The target is a universal stress protein from Pseudomonadota. Its site consists mainly of an exposed β-strand and a neighbouring helix bearing both hydrophobic and positively charged side chains.

Target sequence: MLPEIRKILYSTDLSPGSYAALEQALYIAKQTGAEVYILHLVEKLSDDARFTLETYLMDSKNRYQILRERIKHAQQRLEASQDAFWQRHPDEQDVRAHIKSIHIAEAYPAEAILRVSQDKDVDLIVMGTHEKGVMHTFLGSVAKNVLGRSRIPMLVVPLPDASF

Starting minibinder, 71 residues: SIVEISLSITKKGDEAEAEVEGYNENGKSLASASYSKYKNEEEFEKGIDKAFEELEEKEEEYEEEEEEEEE

In silico complex, binder last:
Amino acid sequence: MLPEIRKILYSTDLSPGSYAALEQALYIAKQTGAEVYILHLVEKLSDDARFTLETYLMDSKNRYQILRERIKHAQQRLEASQDAFWQRHPDEQDVRAHIKSIHIAEAYPAEAILRVSQDKDVDLIVMGTHEKGVMHTFLGSVAKNVLGRSRIPMLVVPLPDASF
Amino acid sequence: SIVEISLSITKKGDEAEAEVEGYNENGKSLASASYSKYKNEEEFEKGIDKAFEELEEKEEEYEEEEEEEEE
Repeated sequence: MLPEIRKILYSTDLSPGSYAALEQALYIAKQTGAEVYILHLVEKLSDDARFTLETYLMDSKNRYQILRERIKHAQQRLEASQDAFWQRHPDEQDVRAHIKSIHIAEAYPAEAILRVSQDKDVDLIVMGTHEKGVMHTFLGSVAKNVLGRSRIPMLVVPLPDASF
Repeated sequence: SIVEISLSITKKGDEAEAEVEGYNENGKSLASASYSKYKNEEEFEKGIDKAFEELEEKEEEYEEEEEEEEE
């Protein structure tokens, strides 16, 4: 039997042009009836910032407060991004119903993508490619890492350079 | 200890469930907490805060268990 696409993981860092990959994921969901799970990846603090926090904030409650605030801020950014996206697609509200959950993680990106794809039993991973500082003509390091480790098919969508 | 945190928001009918999960350096889940609520934005934000509080409490319990094992 041919494999079915029932669950799509859409991974985003909300960088400029990221809507292009979401549009592809939603189109596939519309054609297949698949559920869409959004994973928003938040860049981890730099090693220097993390060292500073660990050195000067020995109290685990203060560290926890900082992590909590970062995740809550990311949740607010994703909600705003989703609201803006759907304002651009007013005639496609029935497609929005394919989005079943939002997952926000401050994590190593490839590990989080692989972990969530397994936890949700995902059939397709959709992500954009243009990672910060990486040329268009090559896959970004996150996409390469996931591709080398995933047993799940991937759709890698080129993202436009210019902010829209 | 917990070095990564994730928040999952899942719609269940006309309400949402929030789950907060913490992972170690190897990506292993060490603790999770969840909160269900009925639907206004204020209650949802309180639910997220409650889930983070529960995760912090569970992390403290987990760290105490690790110290006992090392002794």

The binder's first strand pairs with target residues I102 to E106, while its helix lies against target Y64, R68 and I71. Every structure and effect on binding here is computed, not measured. Mutations are always in the binder, and each design is compared with its parent, the best design so far.

Problem: Y23F with E59D would impair recognition of the target. True?

Solution: Not true; predicted recognition improves, and this design becomes the parent. On the binder's second strand, position 23 gives up a glancing contact with target R115. In its helix, the shorter D59 loses the salt bridge to target R63 and only grazes Y64, while binder E56 gains a hydrogen bond to target Q65. These changes, mostly losses, do not readily explain the improvement.

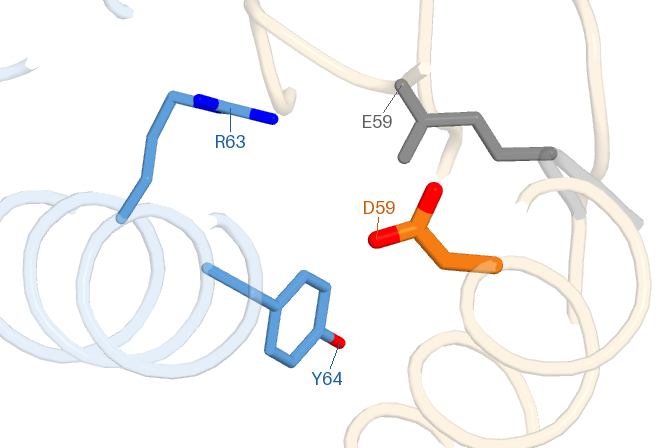
E59D beside target R63 and Y64, with the old side chain gray, the new one orange and target residues blue. Throughout, dashed lines are the polar contacts of just the one model drawn; the text counts only contacts that most of the models share.

Problem: What is the expected binding outcome of E4D with S6N?

Solution: Probably unchanged binding, so the parent stays. On the binder's first strand, D4 keeps the salt bridge to target K44, adds one to R115 and touches A107. Binder N6 rests on target A105 as serine did. Binder I5 loses contact with target Y64 and I71, perhaps offsetting the gains.

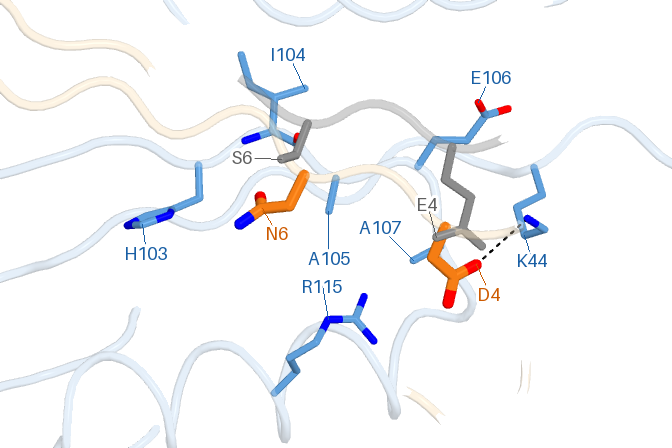
E4D and S6N near target K44, A105, A107 and R115.

Problem: Do D49E, E60L and E63L leave binding unchanged?

Solution: Yes, predicted binding is about the same, and we keep the parent. In the binder's helix, either acid at 49 pairs with target R68 and K72, and position 60 makes no lasting contact. Binder L63 merely leans on target S60, where glutamate had a hydrogen bond plus a salt bridge to target R63, so those polar links appear dispensable.

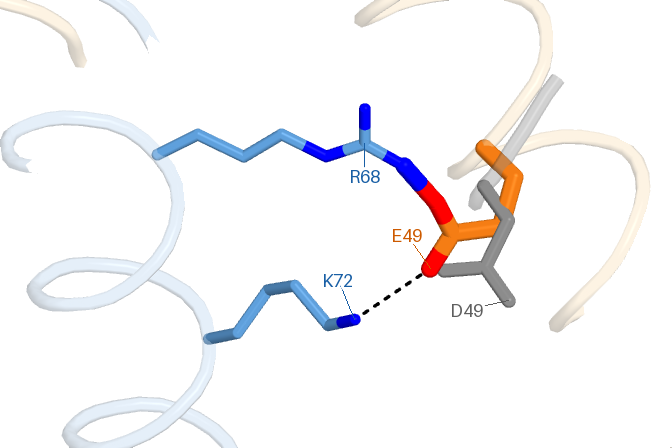
D49E with target R68 and K72.

Problem: Would ordering E56H, D59R and E63K give us a better binder than we have now?

Solution: No, a far worse one is predicted. These helix acids contacted target S60, R63, Y64 and Q65, but the mutant cannot be placed reliably, so its contacts are unknown. Removing three negative charges and adding two positive ones plausibly repels the basic target helix.

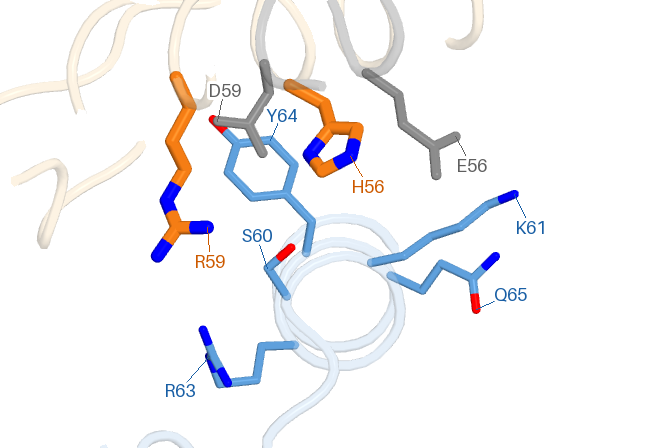
E56H and D59R with target S60, K61, R63, Y64 and Q65.

Problem: Is complex formation favoured or disfavoured by E4D, L55V and E56R?

Solution: Favoured, by prediction, and all three pass into the new parent. Binder D4 retains the salt bridge to target K44 and adds contact with A107. The smaller V55 only brushes target Y64. Binder R56 trades a hydrogen bond to target Q65 for one to S60, and stretches along target S60, K61 and Y64. That broader contact may help, but no mutation can be credited alone.

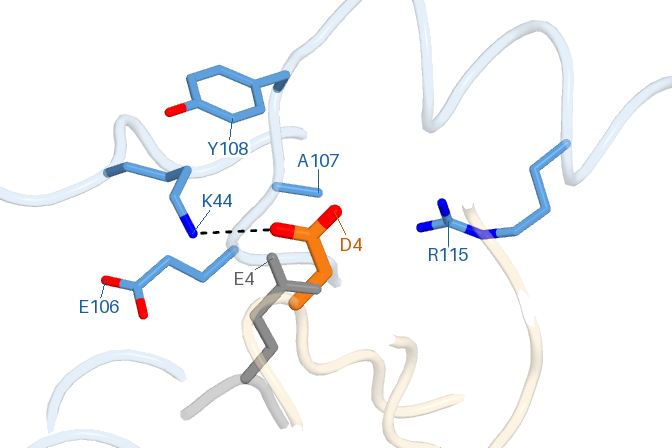
E4D among target K44, E106, A107, Y108 and R115.

Problem: What happens to affinity when F23H and F52L are introduced?

Solution: Predicted affinity falls sharply. Binder H23 stays against target R115 and adds a hydrogen bond to it. In the binder's helix, F52 spanned target R68 and I71, whereas leucine reaches only R68. Losing the ring's broad hydrophobic surface seems the likelier cause.

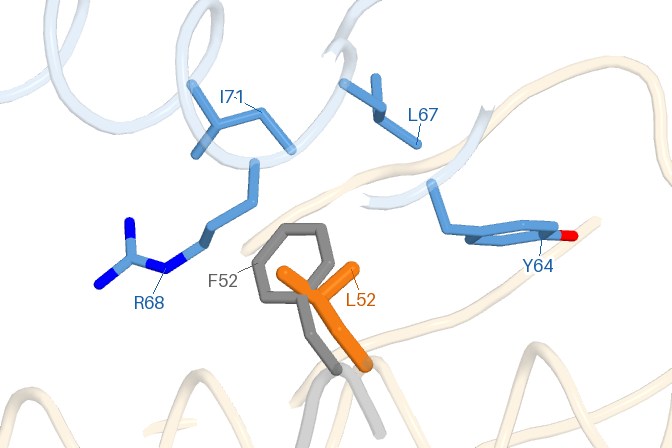
F52L facing target Y64, L67, R68 and I71.

Problem: I9L, E45G and R56Q would impair recognition. True?

Solution: True, modelled recognition suffers. Binder L9 preserves isoleucine's contacts with target Q75 and I102. G45 loses a salt bridge to target R68 and a hydrogen bond to Q75, and glycine also tends to destabilize helices. Binder Q56 keeps target Y64 but exchanges S60 and K61 for Q65. Suspicion therefore falls on the two helix mutations.

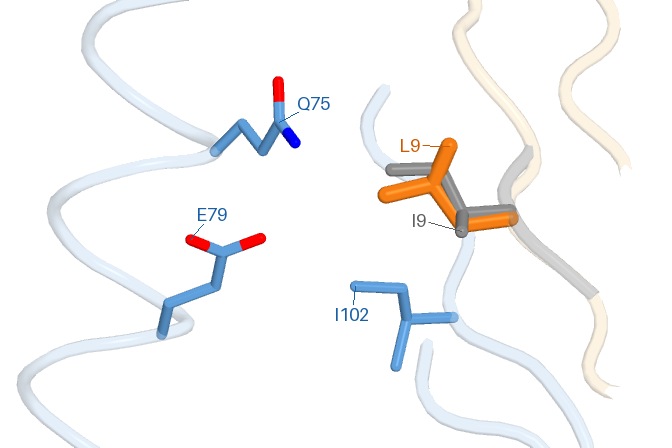
I9L beside target Q75, E79 and I102.

Problem: What binding outcome should we expect from I48M with F52V?

Solution: Probably greatly diminished binding. Binder M48 still meets target R68, but V52 leaves target R68 and I71 for Y64. The binder shifts, losing backbone hydrogen bonds to target K44 and E106. A small, branched valine may be unable to seat the helix as phenylalanine does.

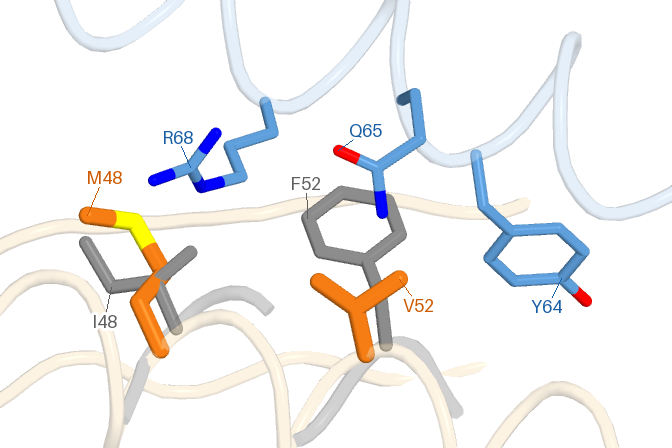
F52V and I48M near target Y64, Q65 and R68, with the old binder laid onto the new pose.

Problem: Is binding unchanged by D4V, S8R and F52K?

Solution: No, predicted binding drops steeply, and no trustworthy arrangement of the complex emerges. In the parent, D4 pairs with target K44, S8 hydrogen-bonds to target H103, and F52 covers target R68 and I71. Valine cannot form a salt bridge, arginine is much bulkier than serine, and lysine would bring like charge toward target R68. Any of these could contribute.

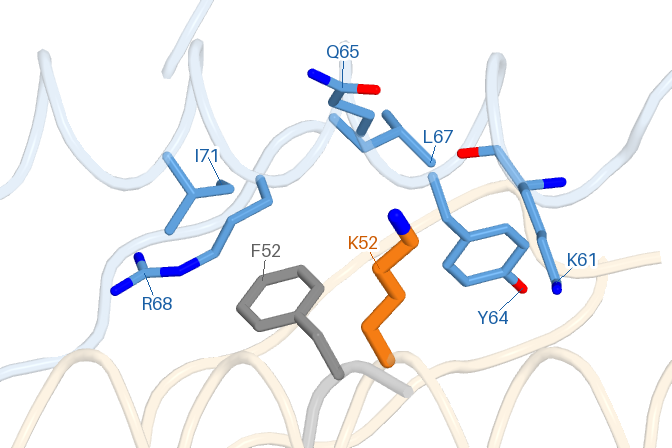
F52K laid onto the parent's pose, near target Y64, L67, R68 and I71.

Problem: Would ordering D49W with R56S get us a better binder?

Solution: No, we expect a much worse one. Binder W49 lies against target R68 but cannot replace the salt bridge, and S56 keeps target Y64 while losing S60 and K61. Binder I48 also comes away from target R68. Both mutations may loosen the fit between the helices.

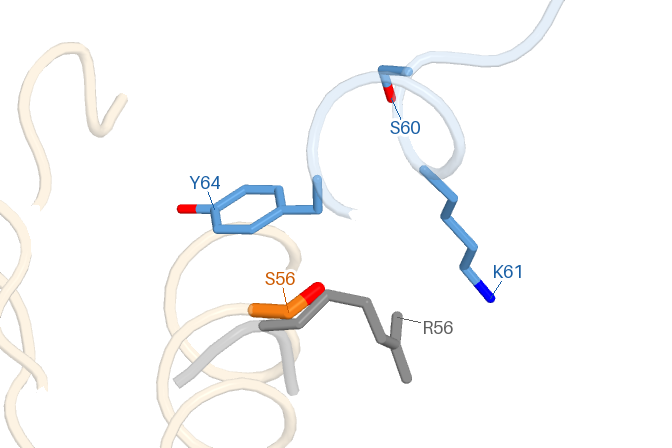
R56S with target S60, K61 and Y64.

Problem: Do D4E, I5F and F23L favour or disfavour complex formation?

Solution: They disfavour it in the prediction. Binder E4 moves its salt bridge from target K44 to R115, F5 adds target Y64 to its contact with L67, and L23 still touches target R115. Elsewhere, binder E45 and I48 lose target R68, and R56 loses its hydrogen bond to target S60. Perhaps the bulkier strand disturbs the helix contacts.

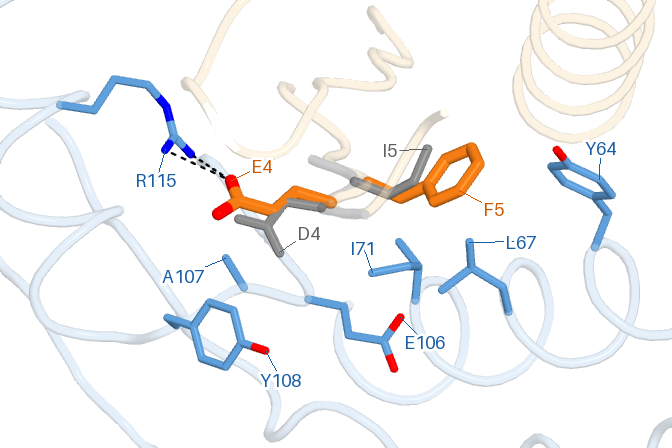
I5F and D4E near target Y64, L67, E106, A107 and R115.

Problem: What happens to affinity with I2V and S6I?

Solution: Computed affinity rises, making this the parent. Binder position 2, in a loop, only skims target Y64 either way. On the strand, I6 keeps the contact with target A105 and reaches R115, while in the helix F52 gains target L67. Isoleucine suits β-strands and offers more nonpolar surface than serine, so it is the likelier contributor, though it is not tested alone.

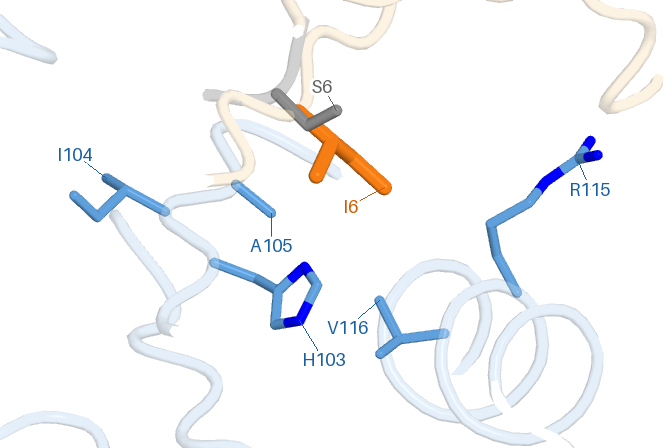
S6I beside target H103, A105, R115 and V116.

Problem: T10I with E64A would impair recognition. True?

Solution: Not true; predicted recognition stays steady, and the parent is retained. Binder strand position 10 rests on target S101 with either side chain, and binder helix position 64 has no persistent partner before or after.

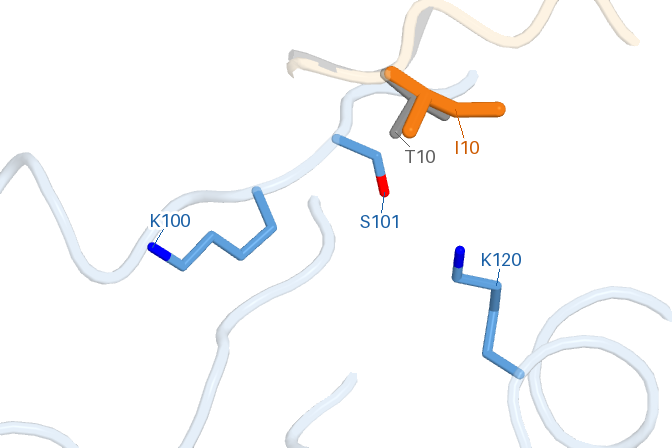
T10I near target K100, S101 and K120.

Problem: What is the expected outcome of S29N, E45M and V55N?

Solution: Probably diminished binding. Binder loop position 29 stays out of the interface. M45 exchanges the salt bridge to target R68 for contact with K72, and binder I48 loses target R68 too. Binder N55 adds a hydrogen bond to target Y64, but asparagine is costly to remove from water. Either helix mutation could be responsible.

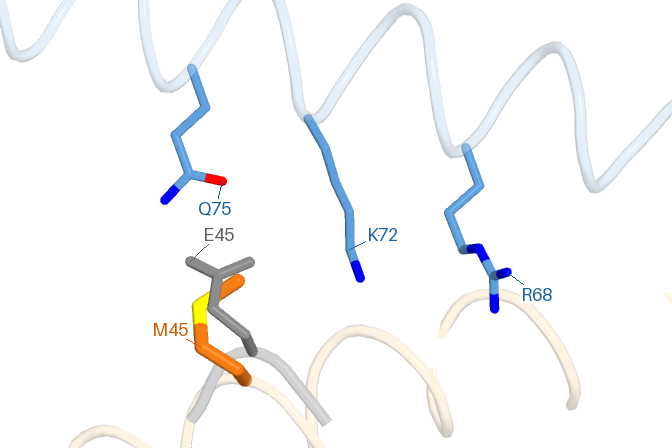
E45M with target R68, K72 and Q75.

Problem: Do L7F and R56E leave binding unchanged?

Solution: Yes, essentially unchanged as modelled, so the parent stands. Binder F7 keeps its backbone pairing and its contact with target I71, and adds packing against target Q75 and I104. Binder E56 holds target Y64 but releases S60 and K61. Gain and loss may cancel, or neither may matter much.

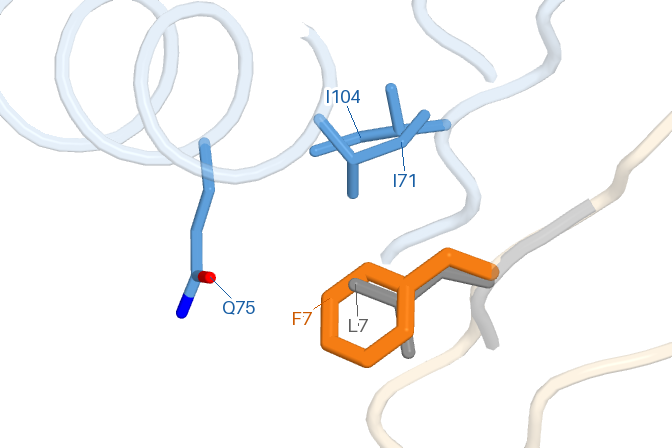
L7F among target I71, Q75 and I104.

Problem: Would ordering I5H, I9A and R56L give us a better binder?

Solution: No, the prediction is a worse one. Binder H5 adds hydrogen bonds to target Y64 and E106, but sets a polar ring against L67. A9 still touches target I102, although binder K11 loses its backbone pairing with target K100. Binder L56 keeps arginine's packing partners without the hydrogen bond to target S60. A less hydrophobic, less fully paired strand is one plausible explanation.

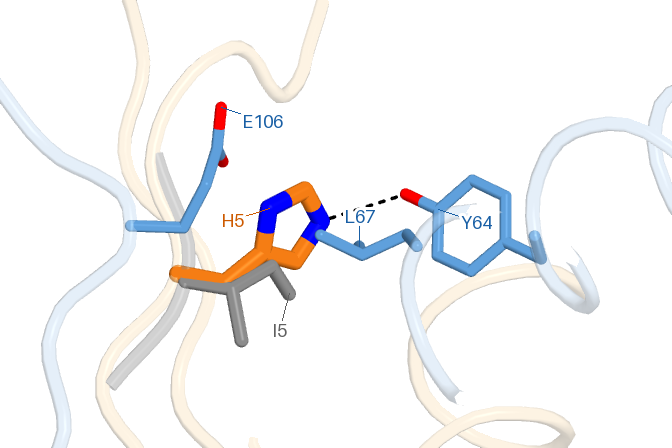
I5H beside target Y64, L67 and E106.

The best design overall is thus the parent formed by adding I2V and S6I, which also carries E4D, Y23F, L55V, E56R and E59D. It is predicted to bind far better than the start, with a confidently modelled interface.

Final sequence: SVVDIILSITKKGDEAEAEVEGFNENGKSLASASYSKYKNEEEFEKGIDKAFEEVREKDEEYEEEEEEEEE

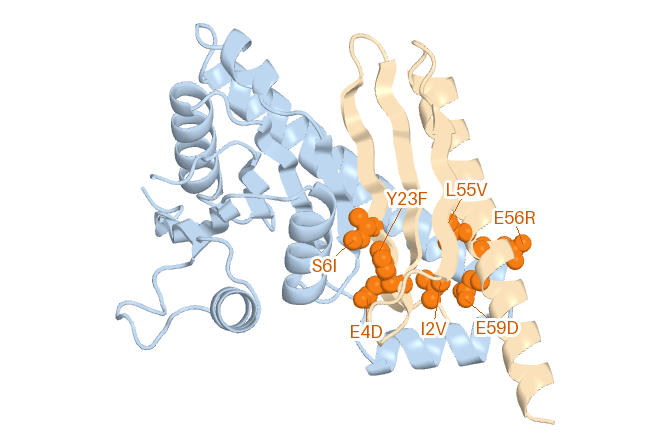
The whole final complex, with the target pale blue, the binder pale orange and side chains that differ from the start as orange spheres.

What, then, does this target want? The predictions favour a binder strand whose positions 5, 7, 9 and 11 pair with the backbone of target E106, I104, I102 and K100. They favour isoleucine at binder positions 5, 6 and 9, leucine or phenylalanine at 7, and an acid at 4 within reach of target K44.

On the binder's helix, they favour F52 against target L67, R68 and I71: every design replacing it fares far worse, though always alongside other mutations. Acids at binder 45 and 49 join I48 around target R68, while binder V55, R56 and D59 gather around target Y64, with arginine apparently not essential. The predictions argue against shrinking or charging binder position 52, removing the acids facing target R68, or making binder positions 56, 59 and 63 more basic together.